Biochemist: The target is an FtsK gamma domain-containing protein from Vibrionaceae, possibly just one domain of it, and the binder is a nanobody.

Target: MNHDDLMMKLEQREQRILNQVVVGLSEREVFGTSAIQRLCRIGYNFARRIVELGVSEGLFCSVNDYQFSLTEQGKALSEKIKNQQKQPL

Starting nanobody: QVQLQESGGGLVQPGGSLRLSCAASGRSDIVFRMGWFRQAPGKGREFVASIRSFSGSTDYTDSVKGRFTISRDNAKNTMYLQMNNLKPEDTATYYCARGLSSRGYANENLYQHWGQGTQVTVSS

The predicted pose of the binder on its target:
Amino acid sequence: MNHDDLMMKLEQREQRILNQVVVGLSEREVFGTSAIQRLCRIGYNFARRIVELGVSEGLFCSVNDYQFSLTEQGKALSEKIKNQQKQPL
Amino acid sequence: QVQLQESGGGLVQPGGSLRLSCAASGRSDIVFRMGWFRQAPGKGREFVASIRSFSGSTDYTDSVKGRFTISRDNAKNTMYLQMNNLKPEDTATYYCARGLSSRGYANENLYQHWGQGTQVTVSS
């Protein structure tokens, strides 16, 4: 497996985890890395990476050094994912 | 499964303008990056521009900065490339692509879905 293949697999995993976070923490006003770690059963370093990714993609905003919240775009994505999961094929 | 379809290519004189469109269909429930790549005859495919689906952040190859503008209409699930002040060296087949990566936006191997391409020819 070459470097590009490994990077693509990592990005696919990051996207799956990001989807879990925007859905699973959508009812929280604020959350930190520990909530992500518990929800997704991942280590601190990966949870921190997910926070950085969510902020850079406009899905999370920083409330302070340790707490984040979903942006309106993050809430909209959460609702889109939930609605797609409910629709029969 | 995401399907991409380009349109808007054609023949134009130097200094002219074209607007390319890339319509996406299929399930689109994750964060993604859309991009434009181009390939001139006898050359490799090169990065042109990219845009992130939610932040709207853009990146451009140096030779098109100030002339090309990438944008996205989320309601229509369509990406656009406005190409102004076109030059003969812009002649190429233009491909839209969709990837998941915030990393390596210029690396074509990190884009999972590709359109069929649309021809842009800039000739007097």

What is the site like?

Structural biologist: Mostly helical, mixing acidic, polar and hydrophobic side chains. Numbering is sequential along each chain, not an antibody scheme. Every structure and outcome here is a computer prediction rather than a measurement.

Biochemist: Take R27Q with I30D, in CDR1. Is predicted binding stronger or weaker?

Structural biologist: Weaker. Originally R27 grazes the target's Q84, and I30 its Q15, N19 and L77. The variant has no reliable pose. Aspartate may be unwelcome near L77, but the substitutions cannot be separated.

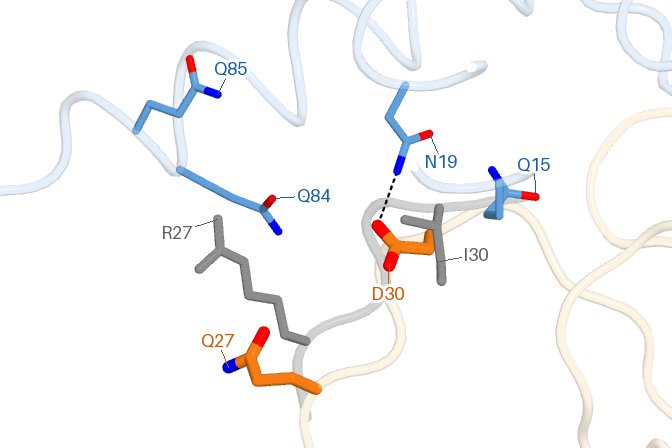
R27Q and I30D near the target's Q15, N19 and Q84, with old side chains gray, new ones orange and target residues blue. These views use one predicted model apiece and draw its polar contacts as dashes; the description keeps to bonds found in a majority of the models.

Biochemist: How does D29S in CDR1 with S101R in CDR3 stack up against the current lead, still the starting design?

Structural biologist: Behind it in predicted binding. D29 lies loosely against the target's N19, L77, I81 and Q84, and S101 brushes its E11. Arginine might seem a natural partner for that glutamate, but no dependable pose emerges, and either substitution could be responsible.

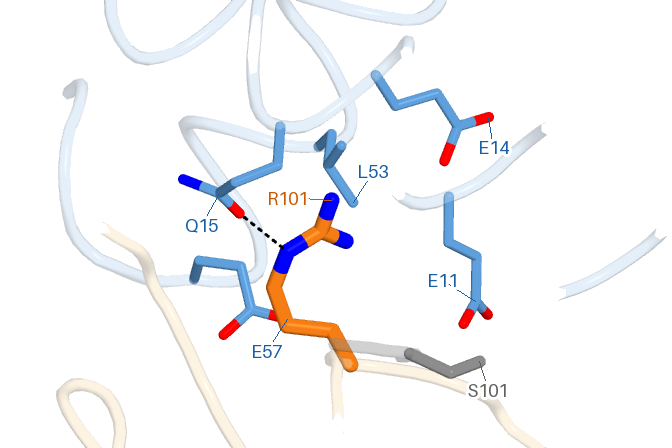
S101R with the target's E11, E14, Q15, L53 and E57.

Biochemist: Would F54N, in CDR2, count as affinity maturation?

Structural biologist: No, it erodes predicted affinity. F54 rests on the target's L59 and L77 and makes a backbone hydrogen bond to Q73. The variant's placement is uncertain, but a small amide probably covers those leucines poorly.

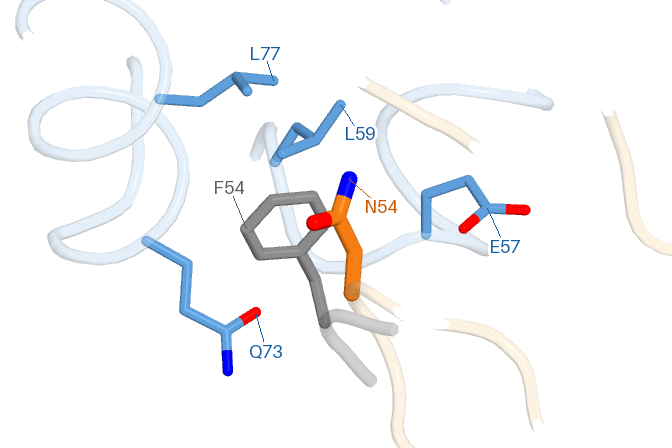
F54N beside the target's L59, Q73 and L77.

Biochemist: Were the binder to carry S55Y next door, how would it fare?

Structural biologist: Likely worse than the current lead. S55 sits against the target's E57, and their backbones share a hydrogen bond. Tyrosine yields no convincing pose, perhaps because so close an approach leaves no room for a ring.

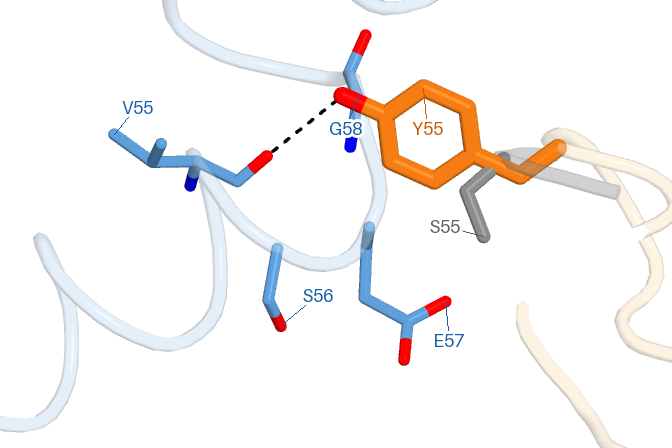
S55Y near the target's S56, E57 and G58.

Biochemist: Does L110Q, in CDR3, improve the fit?

Structural biologist: No, modelled binding worsens. L110 leans on the target's D4 and M8. With glutamine the complex is unsettled; I infer that the methionine prefers a nonpolar neighbor.

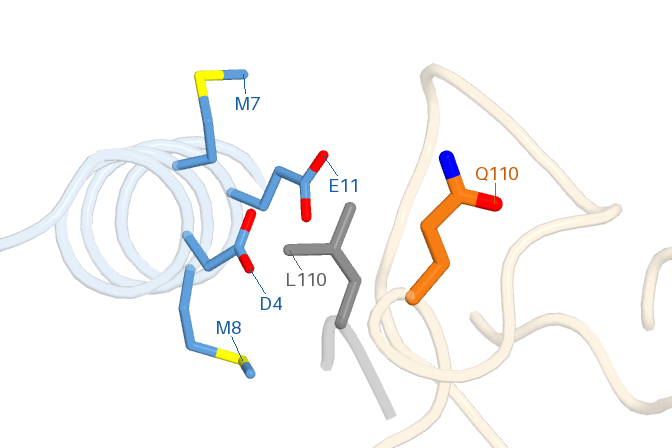
L110Q with the target's D4, M7, M8 and E11.

Biochemist: And R52Y, in CDR2: stronger or weaker?

Structural biologist: Weaker, by prediction. R52 forms a salt bridge with the target's E57. Tyrosine cannot supply the positive charge, which may be why the variant finds no clear pose.

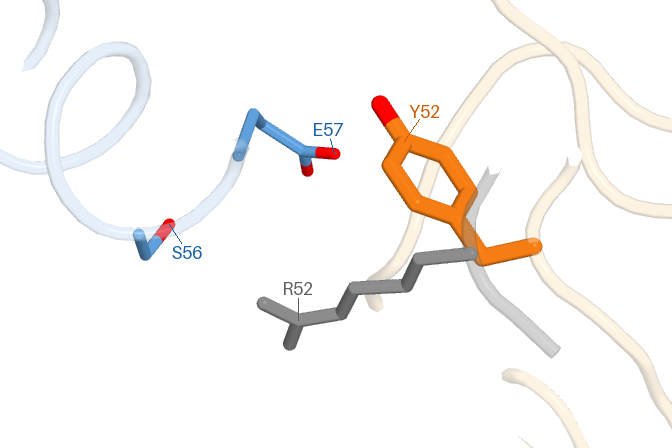
R52Y beside the target's S56 and E57.

Biochemist: Where does R52N stand against the current lead?

Structural biologist: Behind it in the predictions, again without a trustworthy pose. A large and a small neutral replacement both fall short, suggesting that the target's E57 wants arginine's charge and reach.

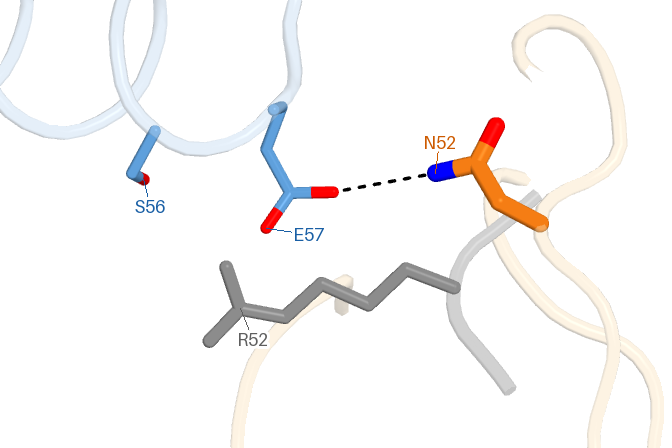
R52N beside the target's S56 and E57.

Biochemist: Would R103W, in CDR3, mature affinity?

Structural biologist: No, computed affinity drops. R103 lies along the target's M7 and L10 and forms a salt bridge with E14, though it also approaches the like-charged R49. Tryptophan removes that repulsion but gives no credible pose, so the salt bridge probably matters more.

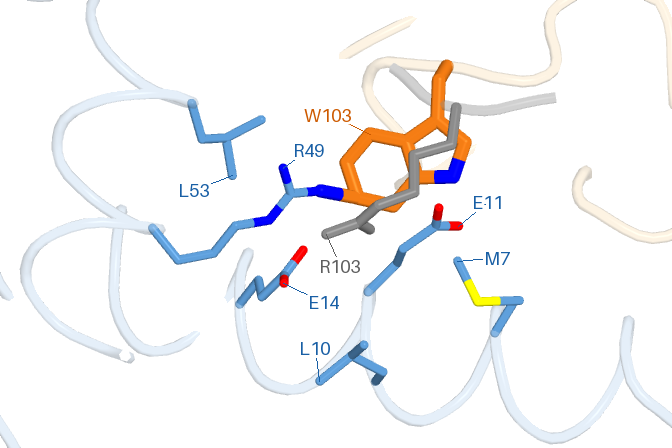
R103W among the target's M7, L10, E11, E14 and R49.

Biochemist: How would a binder carrying S28T in CDR1 and L100P in CDR3 fare?

Structural biologist: Likely better, and this variant becomes the current lead. S28 only skims the target's K80 and Q84, whereas T28 makes a backbone hydrogen bond to Q84. L100 contacts the target's Q12 and Q15; P100 adds M8 and E11. The binder's I30 gains a backbone hydrogen bond to Q15 and its F32 settles on Q15 and L18, while its Q112 leaves M8. Proline may steady the loop, but the credit belongs to the pair.

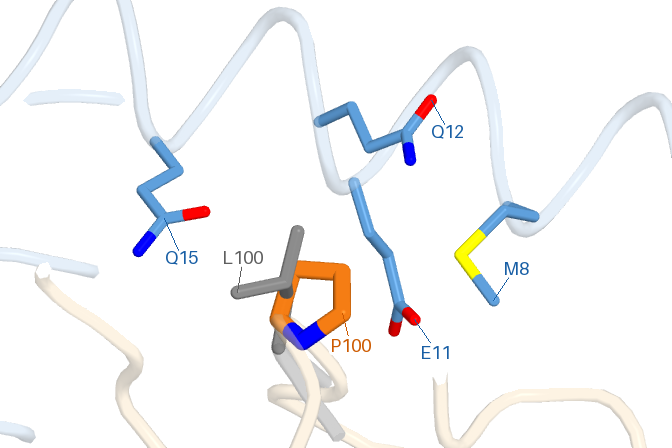
L100P against the target's M8, E11, Q12 and Q15.

Biochemist: Do G104P and L110T, both in CDR3, improve complementarity?

Structural biologist: No, predicted binding worsens sharply, with no reliable pose. In the current lead, G104 is just within reach of the target's E11, and L110 covers D4, M7 and M8. Proline could distort the loop, while threonine offers the methionines less hydrophobic surface. Either might do the damage.

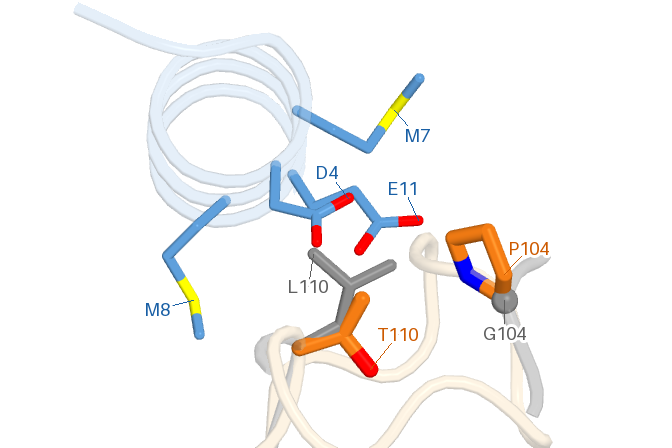
G104P and L110T, laid onto the earlier design's pose, near the target's D4, M7, M8 and E11.

Biochemist: I30T in CDR1 with N109A in CDR3: stronger or weaker?

Structural biologist: Much weaker, as modelled. Besides its backbone bond to the target's Q15, I30 nestles against L77 and I81, while N109 touches and hydrogen-bonds to the target's D4. The variant cannot be placed with confidence. It trims a hydrophobic side chain and removes an amide, and their shares of the loss are unknown.

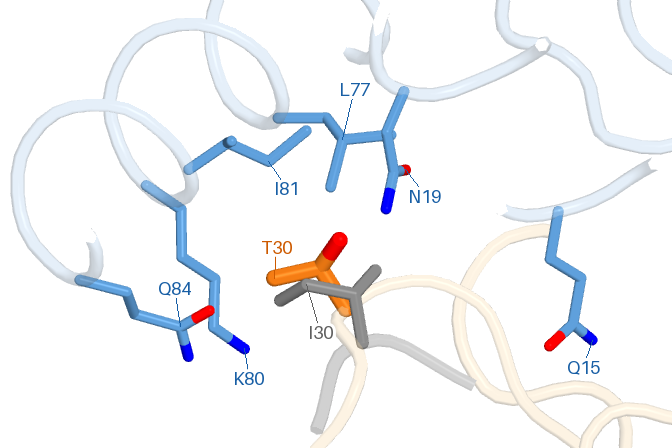
I30T near the target's Q15, N19, L77 and I81.

Biochemist: How does F54Y compare with the current lead?

Structural biologist: Roughly level in predicted binding, so it is not kept. Either ring covers the target's L59 and L77. The binder's V31 and Q112 gain packing, but T28 and I30 lose their backbone hydrogen bonds and F32 leaves the target's Q15. The hydroxyl seems merely tolerated.

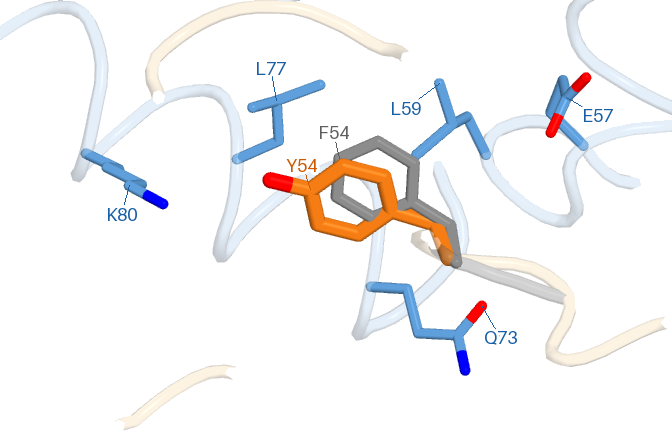
F54Y over the target's L59 and L77.

Biochemist: Is F32L, in CDR1, an affinity-maturing substitution?

Structural biologist: Yes, predicted affinity rises, making this the current lead. F32 touches the target's Q15, L18, L53 and E57. In this model L32 keeps all but L18, and the binder's S102 loses a hydrogen bond to E11. Those contacts don't explain the gain; a smaller side chain may simply fit more comfortably.

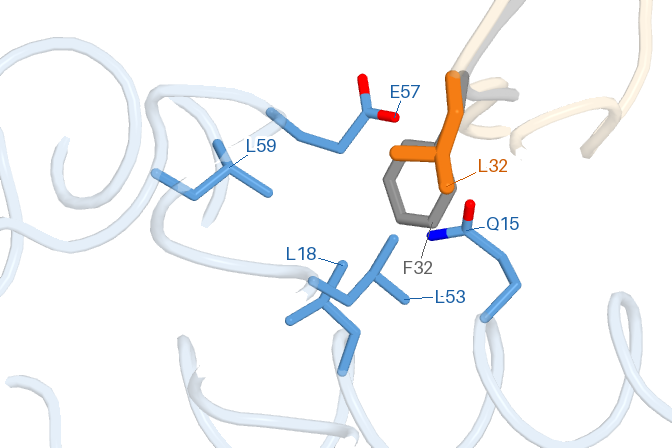
F32L among the target's Q15, L18, L53 and E57.

Biochemist: Were the binder now to carry F54Y with S55T, how would it do?

Structural biologist: Likely better, and both are carried forward. Y54 preserves the packing on the target's L59 and L77 and a backbone hydrogen bond to Q73. T55 stays against E57, though without serine's backbone bond. The binder's I30 trades I81 for L18 and N19, and its framework residue N77 hydrogen-bonds to the target's K80. F54Y alone was neutral, which hints at threonine, but that was before F32L, and S55T never appears alone.

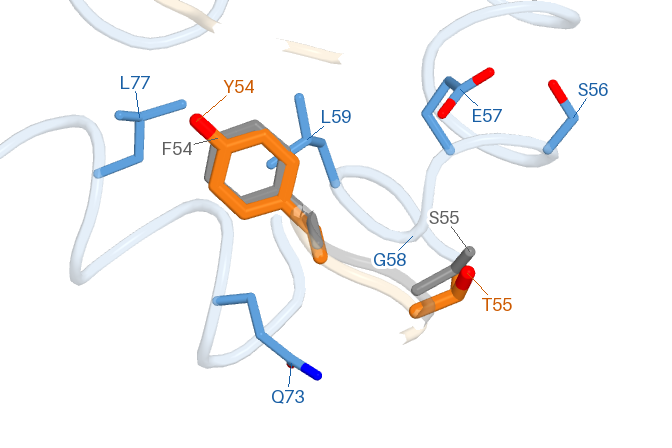
F54Y and S55T with the target's E57, L59, Q73 and L77.

Biochemist: Does P100H make for a better fit?

Structural biologist: No, computed binding declines. In the current lead, P100 meets the target's M8, E11 and Q15. Histidine gives up M8, although the binder's R103 picks up L10. Leucine also missed M8, so proline's compact ring may be what suits this spot.

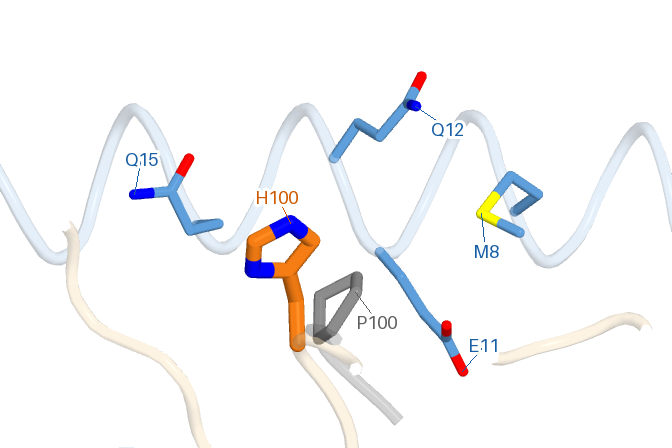
P100H near the target's M8, E11, Q12 and Q15.

Biochemist: And T28N together with P100H: stronger or weaker?

Structural biologist: Weaker in the prediction. T28 hydrogen-bonds to the target's Q84 through backbone and side chain, while N28 hardly reaches it. H100 adds contact with Q12 and a hydrogen bond to Q15 but again misses M8. The binder's Y54 and N77 also lose their hydrogen bonds. Since P100H is unfavorable alone, the effect of T28N is unclear.

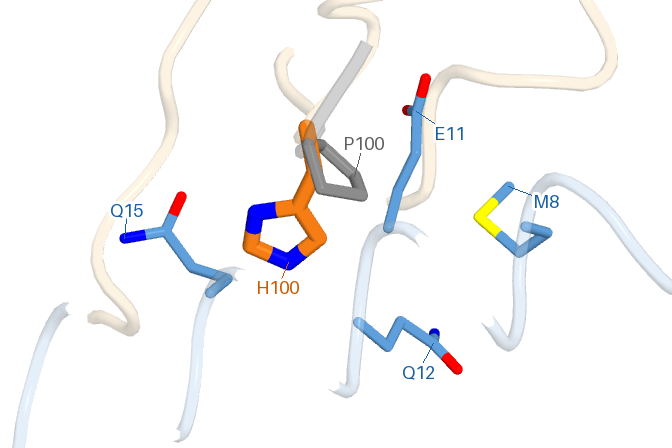
P100H in the T28N background, with the target's M8, E11, Q12 and Q15.

Biochemist: How does Y54L stack up?

Structural biologist: Far behind the current lead in predicted binding. Leucine keeps the target's L59 and the backbone bond to Q73 but lets go of L77. The binder's I30 and L32 both leave L18, and its N77 releases K80, although I30 regains I81 and its backbone bond to Q15. Given the asparagine result too, spanning both target leucines seems to take an aromatic ring.

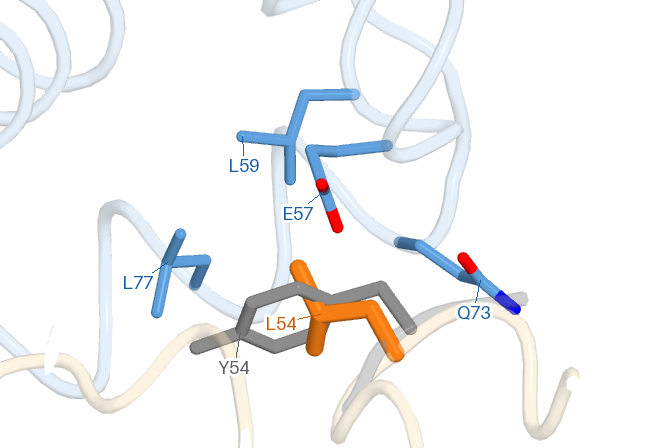
Y54L beside the target's L59, Q73 and L77.

Biochemist: Would S102F, in CDR3, mature affinity?

Structural biologist: No, predicted affinity stays about flat, and the current lead stands. S102 brushes the target's E11, L53 and E57; F102 presses on E11 and L53 and adds a backbone hydrogen bond to E11. The binder's R52 also bonds to the backbone of the target's S56. However, its L32 leaves L18 and its R72 nears the target's like-charged K80, which may cancel the gains.

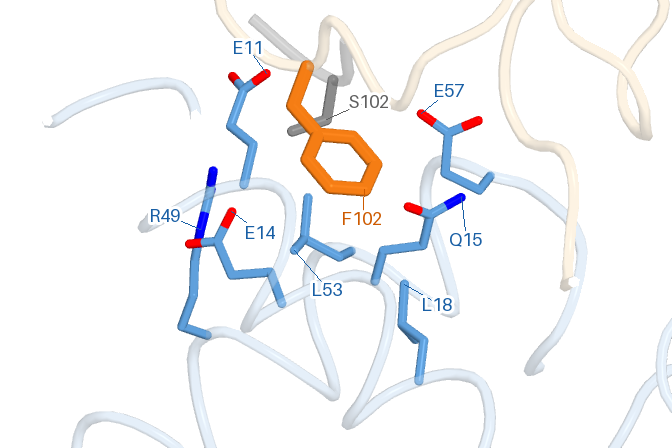
S102F near the target's E11, L53 and E57.

Biochemist: Which design comes out best overall?

Structural biologist: The one carrying S28T, F32L, F54Y, S55T and L100P. Its predicted binding is far better than the starting design's, though the modelled interface is only moderately certain.

Final nanobody: QVQLQESGGGLVQPGGSLRLSCAASGRTDIVLRMGWFRQAPGKGREFVASIRSYTGSTDYTDSVKGRFTISRDNAKNTMYLQMNNLKPEDTATYYCARGPSSRGYANENLYQHWGQGTQVTVSS

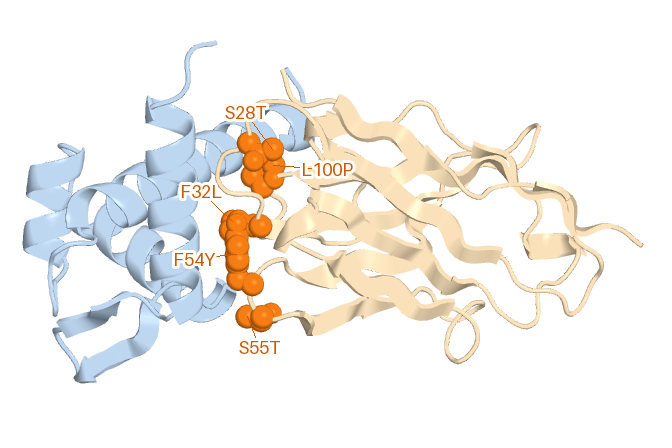
The final complex, with the target pale blue, the binder pale orange and side chains that differ from the start as orange spheres.

Biochemist: So what does this target want from a binder?

Structural biologist: The predictions favor arginines facing its glutamates: the binder's R52 at E57, and R103 at E11 and E14. They favor an aromatic ring at binder position 54 across the target's L59 and L77, with a small neighbor at 55. Nonpolar side chains also do well: proline at 100 by the target's M8, leucine at 110 on M7 and M8, and leucine over phenylalanine at 32, near L18 and E57.

The binder's I30 lies against the target's L18 and L77, while T28 hydrogen-bonds to Q84 and N107 and N109 to D4, though none of these is varied alone.

The predictions argue against neutral replacements for either arginine, a nonaromatic residue at 54, tyrosine at 55, histidine at 100 and a polar residue at 110. Extra contact alone, as with F102, need not improve predicted binding.